# Designing a minibinder against a Verrucomicrobiales nucleic acid-binding protein

The surface the binder covers runs across helices and loops, mixing exposed hydrophobic side chains and backbone groups with a lysine and a cluster of acidic residues. It belongs to a nucleic acid-binding protein from Verrucomicrobiales, possibly a single domain of it. All structures and binding outcomes here are computational estimates, and none has been measured.

Target sequence: MFILDTNHLRELTDGTVLGEKLRQRILASKTGVVTSIISADESLRGWLALIARAASPERESEAYSRLNETISILGDLVRLPYDLDAAARFQSFRKAGVRIGSKDLKIACIALEYDATVLTRNTRDFAVVPGLKMENWLD

Starting binder, 81 residues: GEEDMTDEELEKELEKMSDEALELLLRKLRDKVRKLREGKSATRNKTPQEKRDKKLSRKYIPVIANILAELARQKAARKAQ

Helix 3 of the binder supplies most of the starting contacts, reaching from the target's acidic D83, D85 and E113, past M1 and G32, to L27. Each trial mutates the incumbent, the best design so far. Mutations come in groups, so explanations of their individual effects are inferences.

## Along helix 3

Trial 1, K46M+I64P+R73Y, underperforms the starting design by a wide margin in silico. Originally, the binder's loop residue K46 pairs with target D85, I64 rests on target V78, and R73 hydrogen-bonds to the backbone of target L27 and S29. The variant has no reliable pose. Proline lacks the amide hydrogen a helix needs, making I64P a plausible suspect.

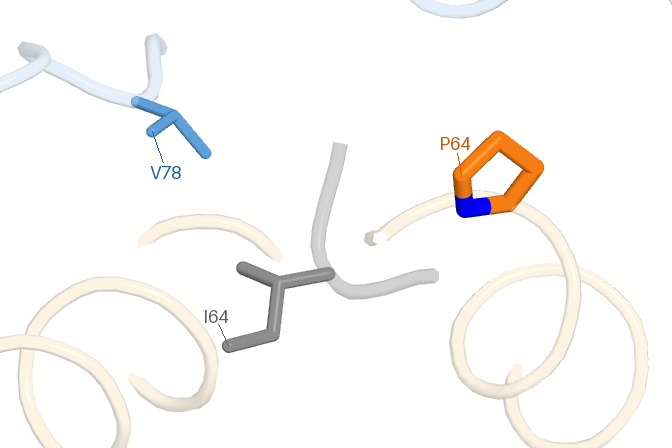
I64P is overlaid on the earlier pose near target V78, with the old side chain gray, the new one orange and the target blue. These views use one predicted model apiece and draw its polar contacts as dashes; the text counts only contacts that most of the models share.

Trial 2, N66Q+L68K+R73F, strengthens the modelled interaction. Binder Q66 gives up the hydrogen bond to target G32. K68, replacing a leucine that lay against target L77, bonds to the backbone of target D76 and leans on V78. F73 trades backbone hydrogen bonds for packing against target L27 and K30, whose hydrocarbon portions suit an aromatic ring. Binder E70 also gains a salt bridge to K30. All three mutations carry forward.

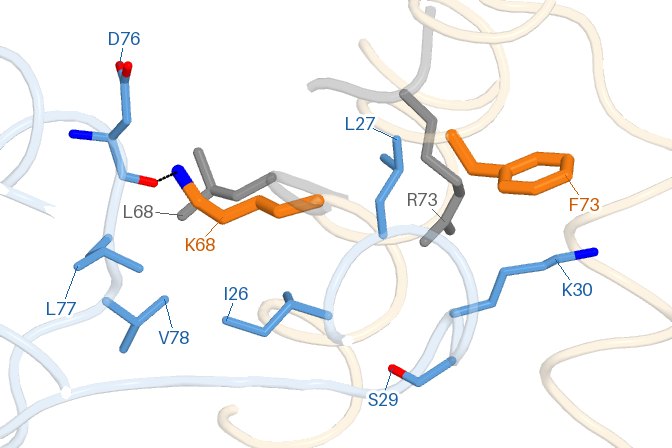
R73F and L68K are shown with target L27, K30, D76 and V78.

In trial 3, R37Y+P62V+K68Y+F73E, the modelled interaction gets much weaker. No dependable pose remains to compare with the incumbent, where binder R37 grazes target Y114 and P62 sits on target M1. Losing the amine at binder position 68 and placing a charge beside target L27 could both be costly.

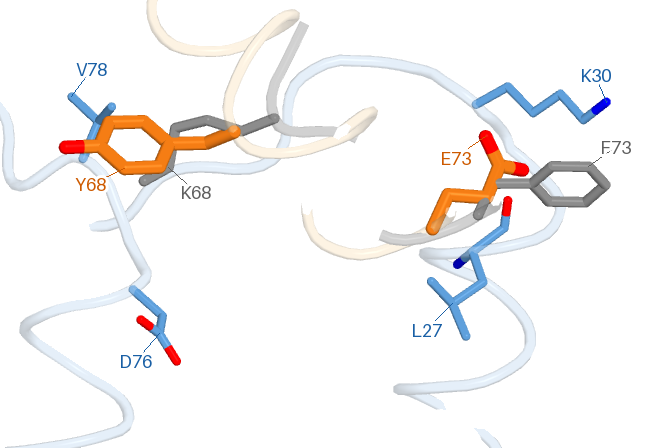
K68Y and F73E appear with target L27, K30, D76 and V78.

Trial 4, E11K+T43I+A76P, underperforms heavily in silico. Binder position 11, in helix 1, loses its salt bridge to target K30, and loop position 43 loses a glancing contact with target L84. Where binder A76 nestled against target L27, the proline only brushes E20 and R23. The pose shifts, perhaps because proline distorts helix 3.

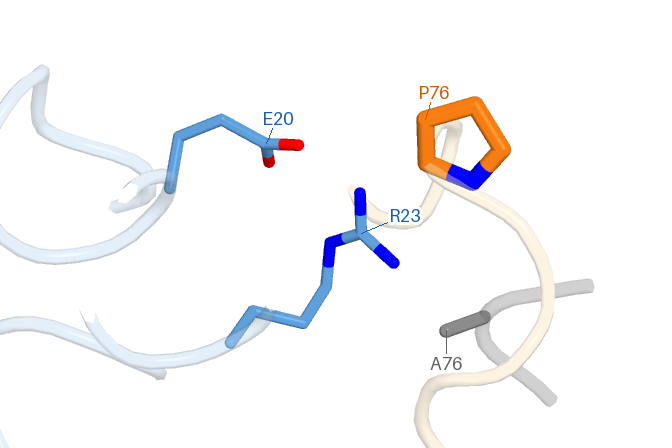
A76P is shown near target E20 and R23, with the old binder overlaid on the new pose.

With E15A+A65E+K68L+F73Y, trial 5 sharply weakens the modelled interaction. The mutations remove binder E15's charge pairing with target K30 and K68's hydrogen-bonding group, and add a hydroxyl to F73. Binder A65 lies directly against target G32, where glutamate may not fit. The model cannot settle on a pose to test these explanations.

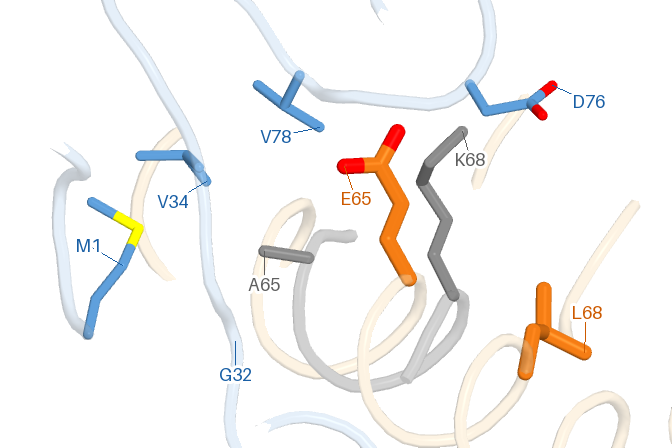
A65E and K68L are overlaid on the earlier pose near target G32, D76 and V78.

## The flanking helices, the loop and the acidic patch

Trial 6, E15Y+A42V+T43H, underperforms in silico. The binder's two loop positions only skim target L84, before and after. Y15, however, loses the salt bridge to target K30 and finds no lasting replacement, suggesting that charge serves better than bulk here.

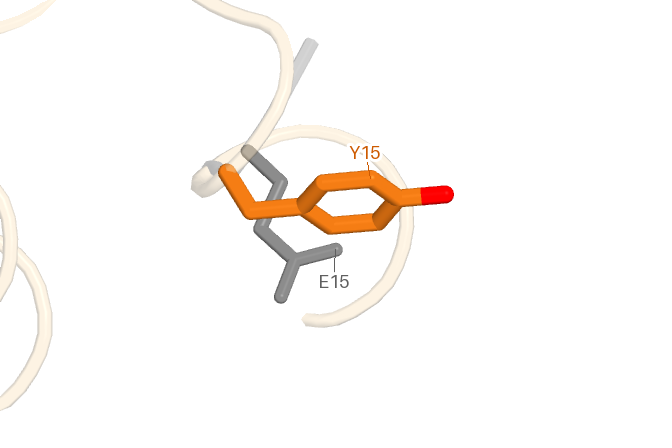
E15Y is shown with the old binder overlaid on the new pose and no target residue close enough to draw.

The modelled interaction is far weaker in trial 7, K54Y+R58Y+F73Y. In the incumbent, binder K54 and R58 in helix 3 pair with target D83 and D85, and R58 also reaches E113. Tyrosines cannot supply those positive charges, which may explain why no credible pose emerges, although the ring at binder position 73 changes too.

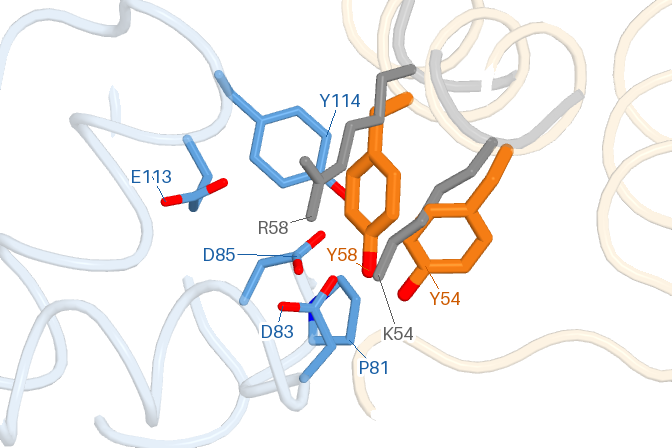
R58Y and K54Y are overlaid on the earlier pose near target D83, D85, E113 and Y114.

Trial 8, D7E+K40A+K46Y+I61V, outperforms the incumbent in silico. In helix 1, the longer E7 hydrogen-bonds to target T31, whereas D7 merely grazed M1. Binder Y46 lays its ring on hydrophobic target L84, where the incumbent's lysine had no persistent partner. V61 preserves isoleucine's packing on target M1 and Y114, and binder position 40 still has no steady contact. Binder R37 also regains a hydrogen bond to Y114. This variant becomes the incumbent.

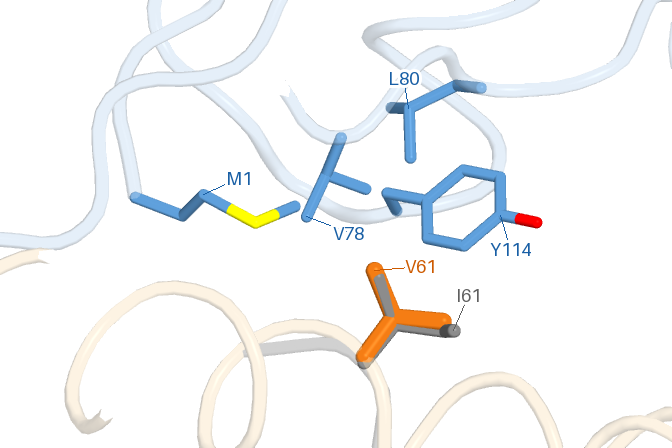
I61V is shown with target M1, V78, L80 and Y114.

Trial 9, E7N+E11W+R58V+K68N, makes the modelled interaction much weaker. Binder N7 loses target T31, W11 touches target K30 without a salt bridge, and N68 keeps the bond to target D76 but leaves V78. V58 still meets target Y114 but cannot pair with the acidic patch. New salt bridges from binder R44 and K54 apparently do not compensate.

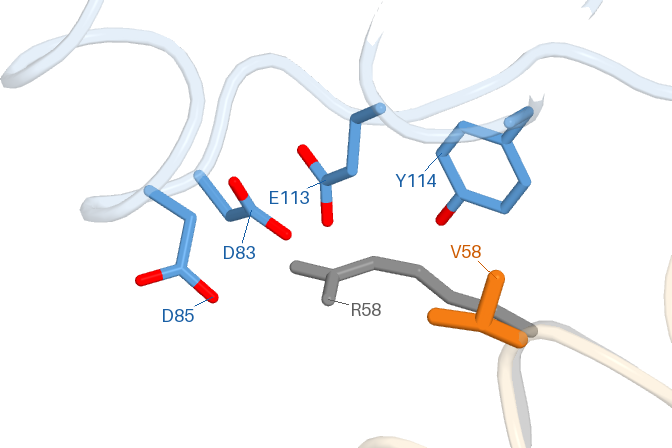
R58V appears with target D83, D85, E113 and Y114.

## Around target D76, V78 and Y114

Trial 10, R37Q+R44S+A65S+K68R, underperforms in silico. Binder Q37, in helix 2, drops the hydrogen bond to target Y114. R68 retains the bond to target D76 but no longer rests on V78, so positive charge alone may not reproduce lysine's fit. Binder S65 stays against target G32, and loop position 44 remains marginal.

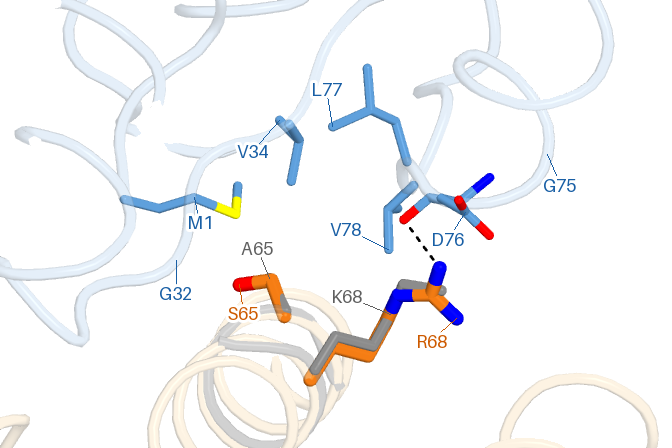
K68R and A65S are shown with target G32, D76 and V78.

For trial 11, E15Q+K54M+K68Y, the modelled interaction weakens. Binder Q15 only brushes target K30, M54 swaps a salt bridge with target D85 for packing on D83, and Y68 covers target D76 and V78 without the backbone hydrogen bond. Packing seems a poor substitute for these polar contacts.

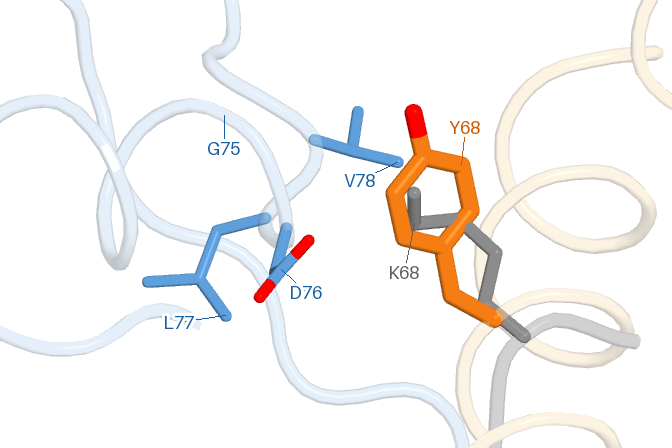
K68Y appears with target G75, D76, L77 and V78.

## Around target L27, K30 and T31

Trial 12, D4N+E7D+Q66R+F73A, underperforms greatly in silico. Binder position 4 has no stable contact either way, and the shorter D7 touches target K30 instead of bonding to T31. R66 gains packing on target T31 and G32, but A73 scarcely reaches L27 and leaves K30. Losing the ring probably matters.

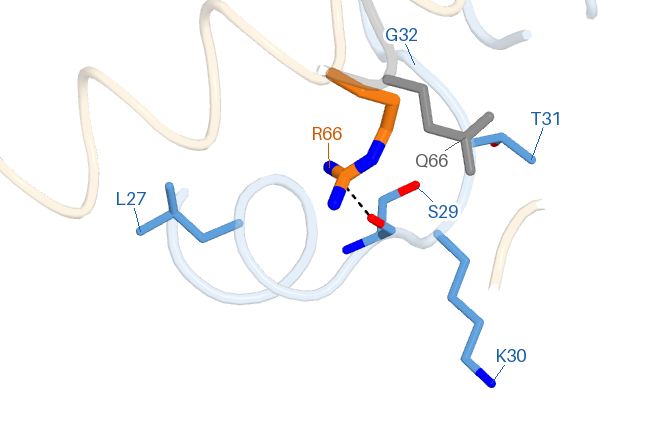
Q66R is shown with target K30, T31 and G32.

A large drop in the modelled interaction follows E11D+R44Q+K68A+F73Y in trial 13. Binder D11 loses the salt bridge to target K30, Q44 remains peripheral, and A68 surrenders both target D76 and V78. Y73 packs on target L27 and K30 as phenylalanine did, so its contacts reveal no penalty for the hydroxyl.

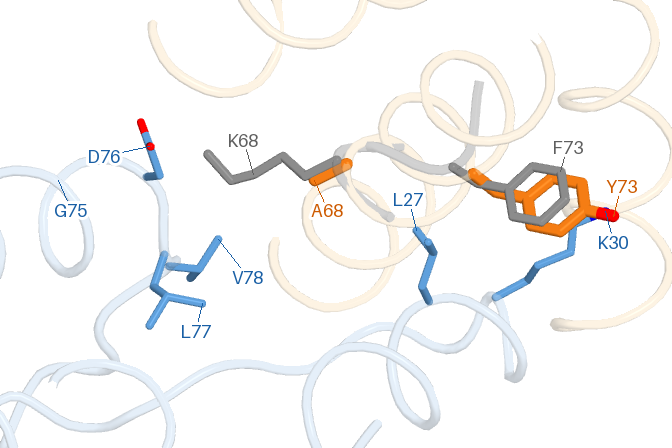
F73Y and K68A appear with target L27, K30, D76 and V78.

Trial 14, E11S+E15R+F73I, leaves the modelled interaction far weaker. Both binder glutamates had paired with target K30. Now S11 hardly reaches it, and R15 brings a like charge close, probably causing repulsion. I73 keeps target L27 but loses K30, and binder E70's salt bridge disappears too.

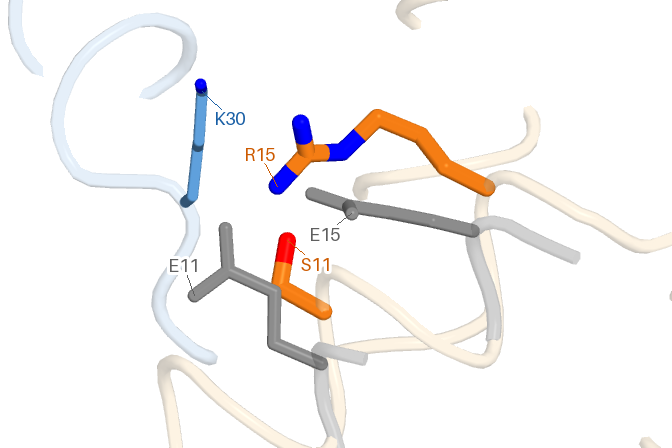
E15R and E11S are shown with target K30.

Trial 15, E7K+R37M+A42L, underperforms in silico. Binder K7 touches target T31 without hydrogen-bonding, M37 loses the bond to target Y114, and L42 skims target L84 just as alanine did. The added hydrophobic bulk seems to offer nothing for the lost bonds.

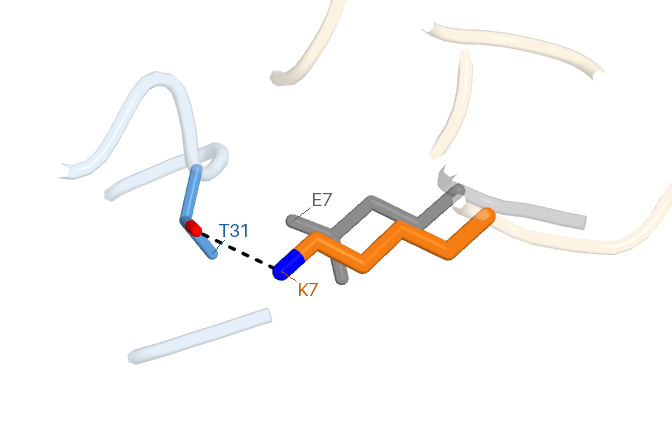
E7K appears with target T31.

In trial 16, E11Q+L24K+R30Q+P62A, the modelled interaction gets stronger. Binder Q11 gives up the salt bridge to target K30, A62 loosens contact with target M1, and binder E7 loses T31. Binder positions 24 and 30, in helix 2, have no steady target contact before or after. Elsewhere, binder R44 gains a salt bridge and Y46 a hydrogen bond to target D85. Removing proline may steady helix 3, but the mutated residues' own contacts do not explain the gain. All four mutations are kept.

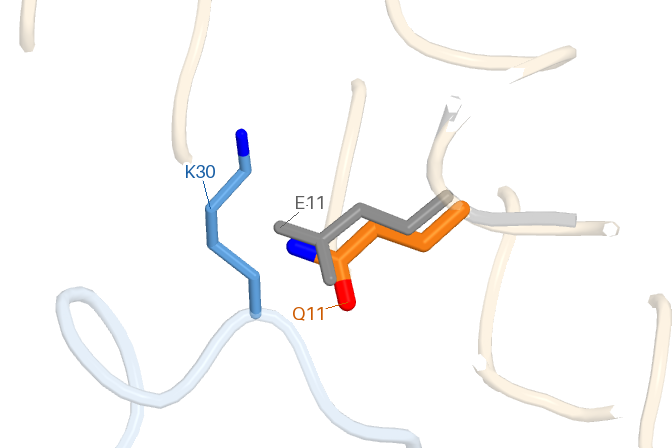
E11Q is shown with target K30.

## What the target wants

The best design combines the mutations of trials 2, 8 and 16. It far outperforms the start in silico, with a confidently predicted interface.

Final sequence: GEEDMTEEELQKELEKMSDEALEKLLRKLQDKVRKLREGASATRNYTPQEKRDKKLSRKYVAVIAQIKAELAFQKAARKAQ

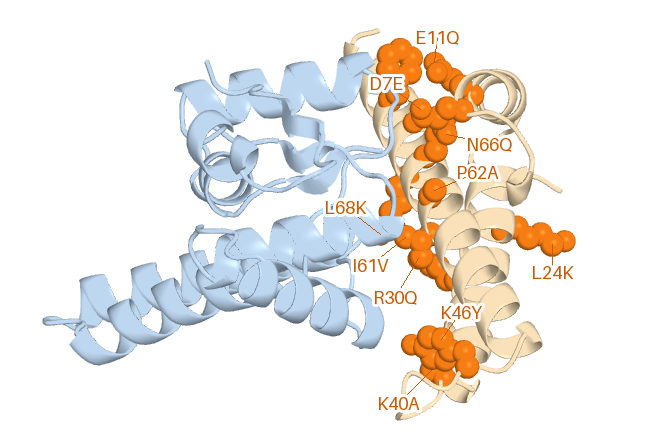
The final complex shows the target in pale blue, the binder in pale orange and side chains that differ from the start as orange spheres.

The predictions favor positive binder residues at the acidic patch: K54 and R58 facing target D83, D85 and E113, supported by R44 and Y46 at D85. Target K30 calls for the opposite charge, supplied by binder E15 and E70, while the glutamate at binder position 11 appears dispensable.

Between and beside these charged sites, the models prefer binder F73 against target L27 and K30, and K68 spanning the target's D76 backbone and V78. Target Y114 takes a hydrogen bond from binder R37 and packing from V61. Small alanines at binder positions 65, 69 and 76 fit against target G32, K30 and L27, respectively.

The predictions argue against new prolines in helix 3, a positive charge at binder position 15, uncharged replacements at 54 and 58, and loss of the ring at 73. Since no mutation is tested alone, these preferences remain inferences from the groups in which they occur.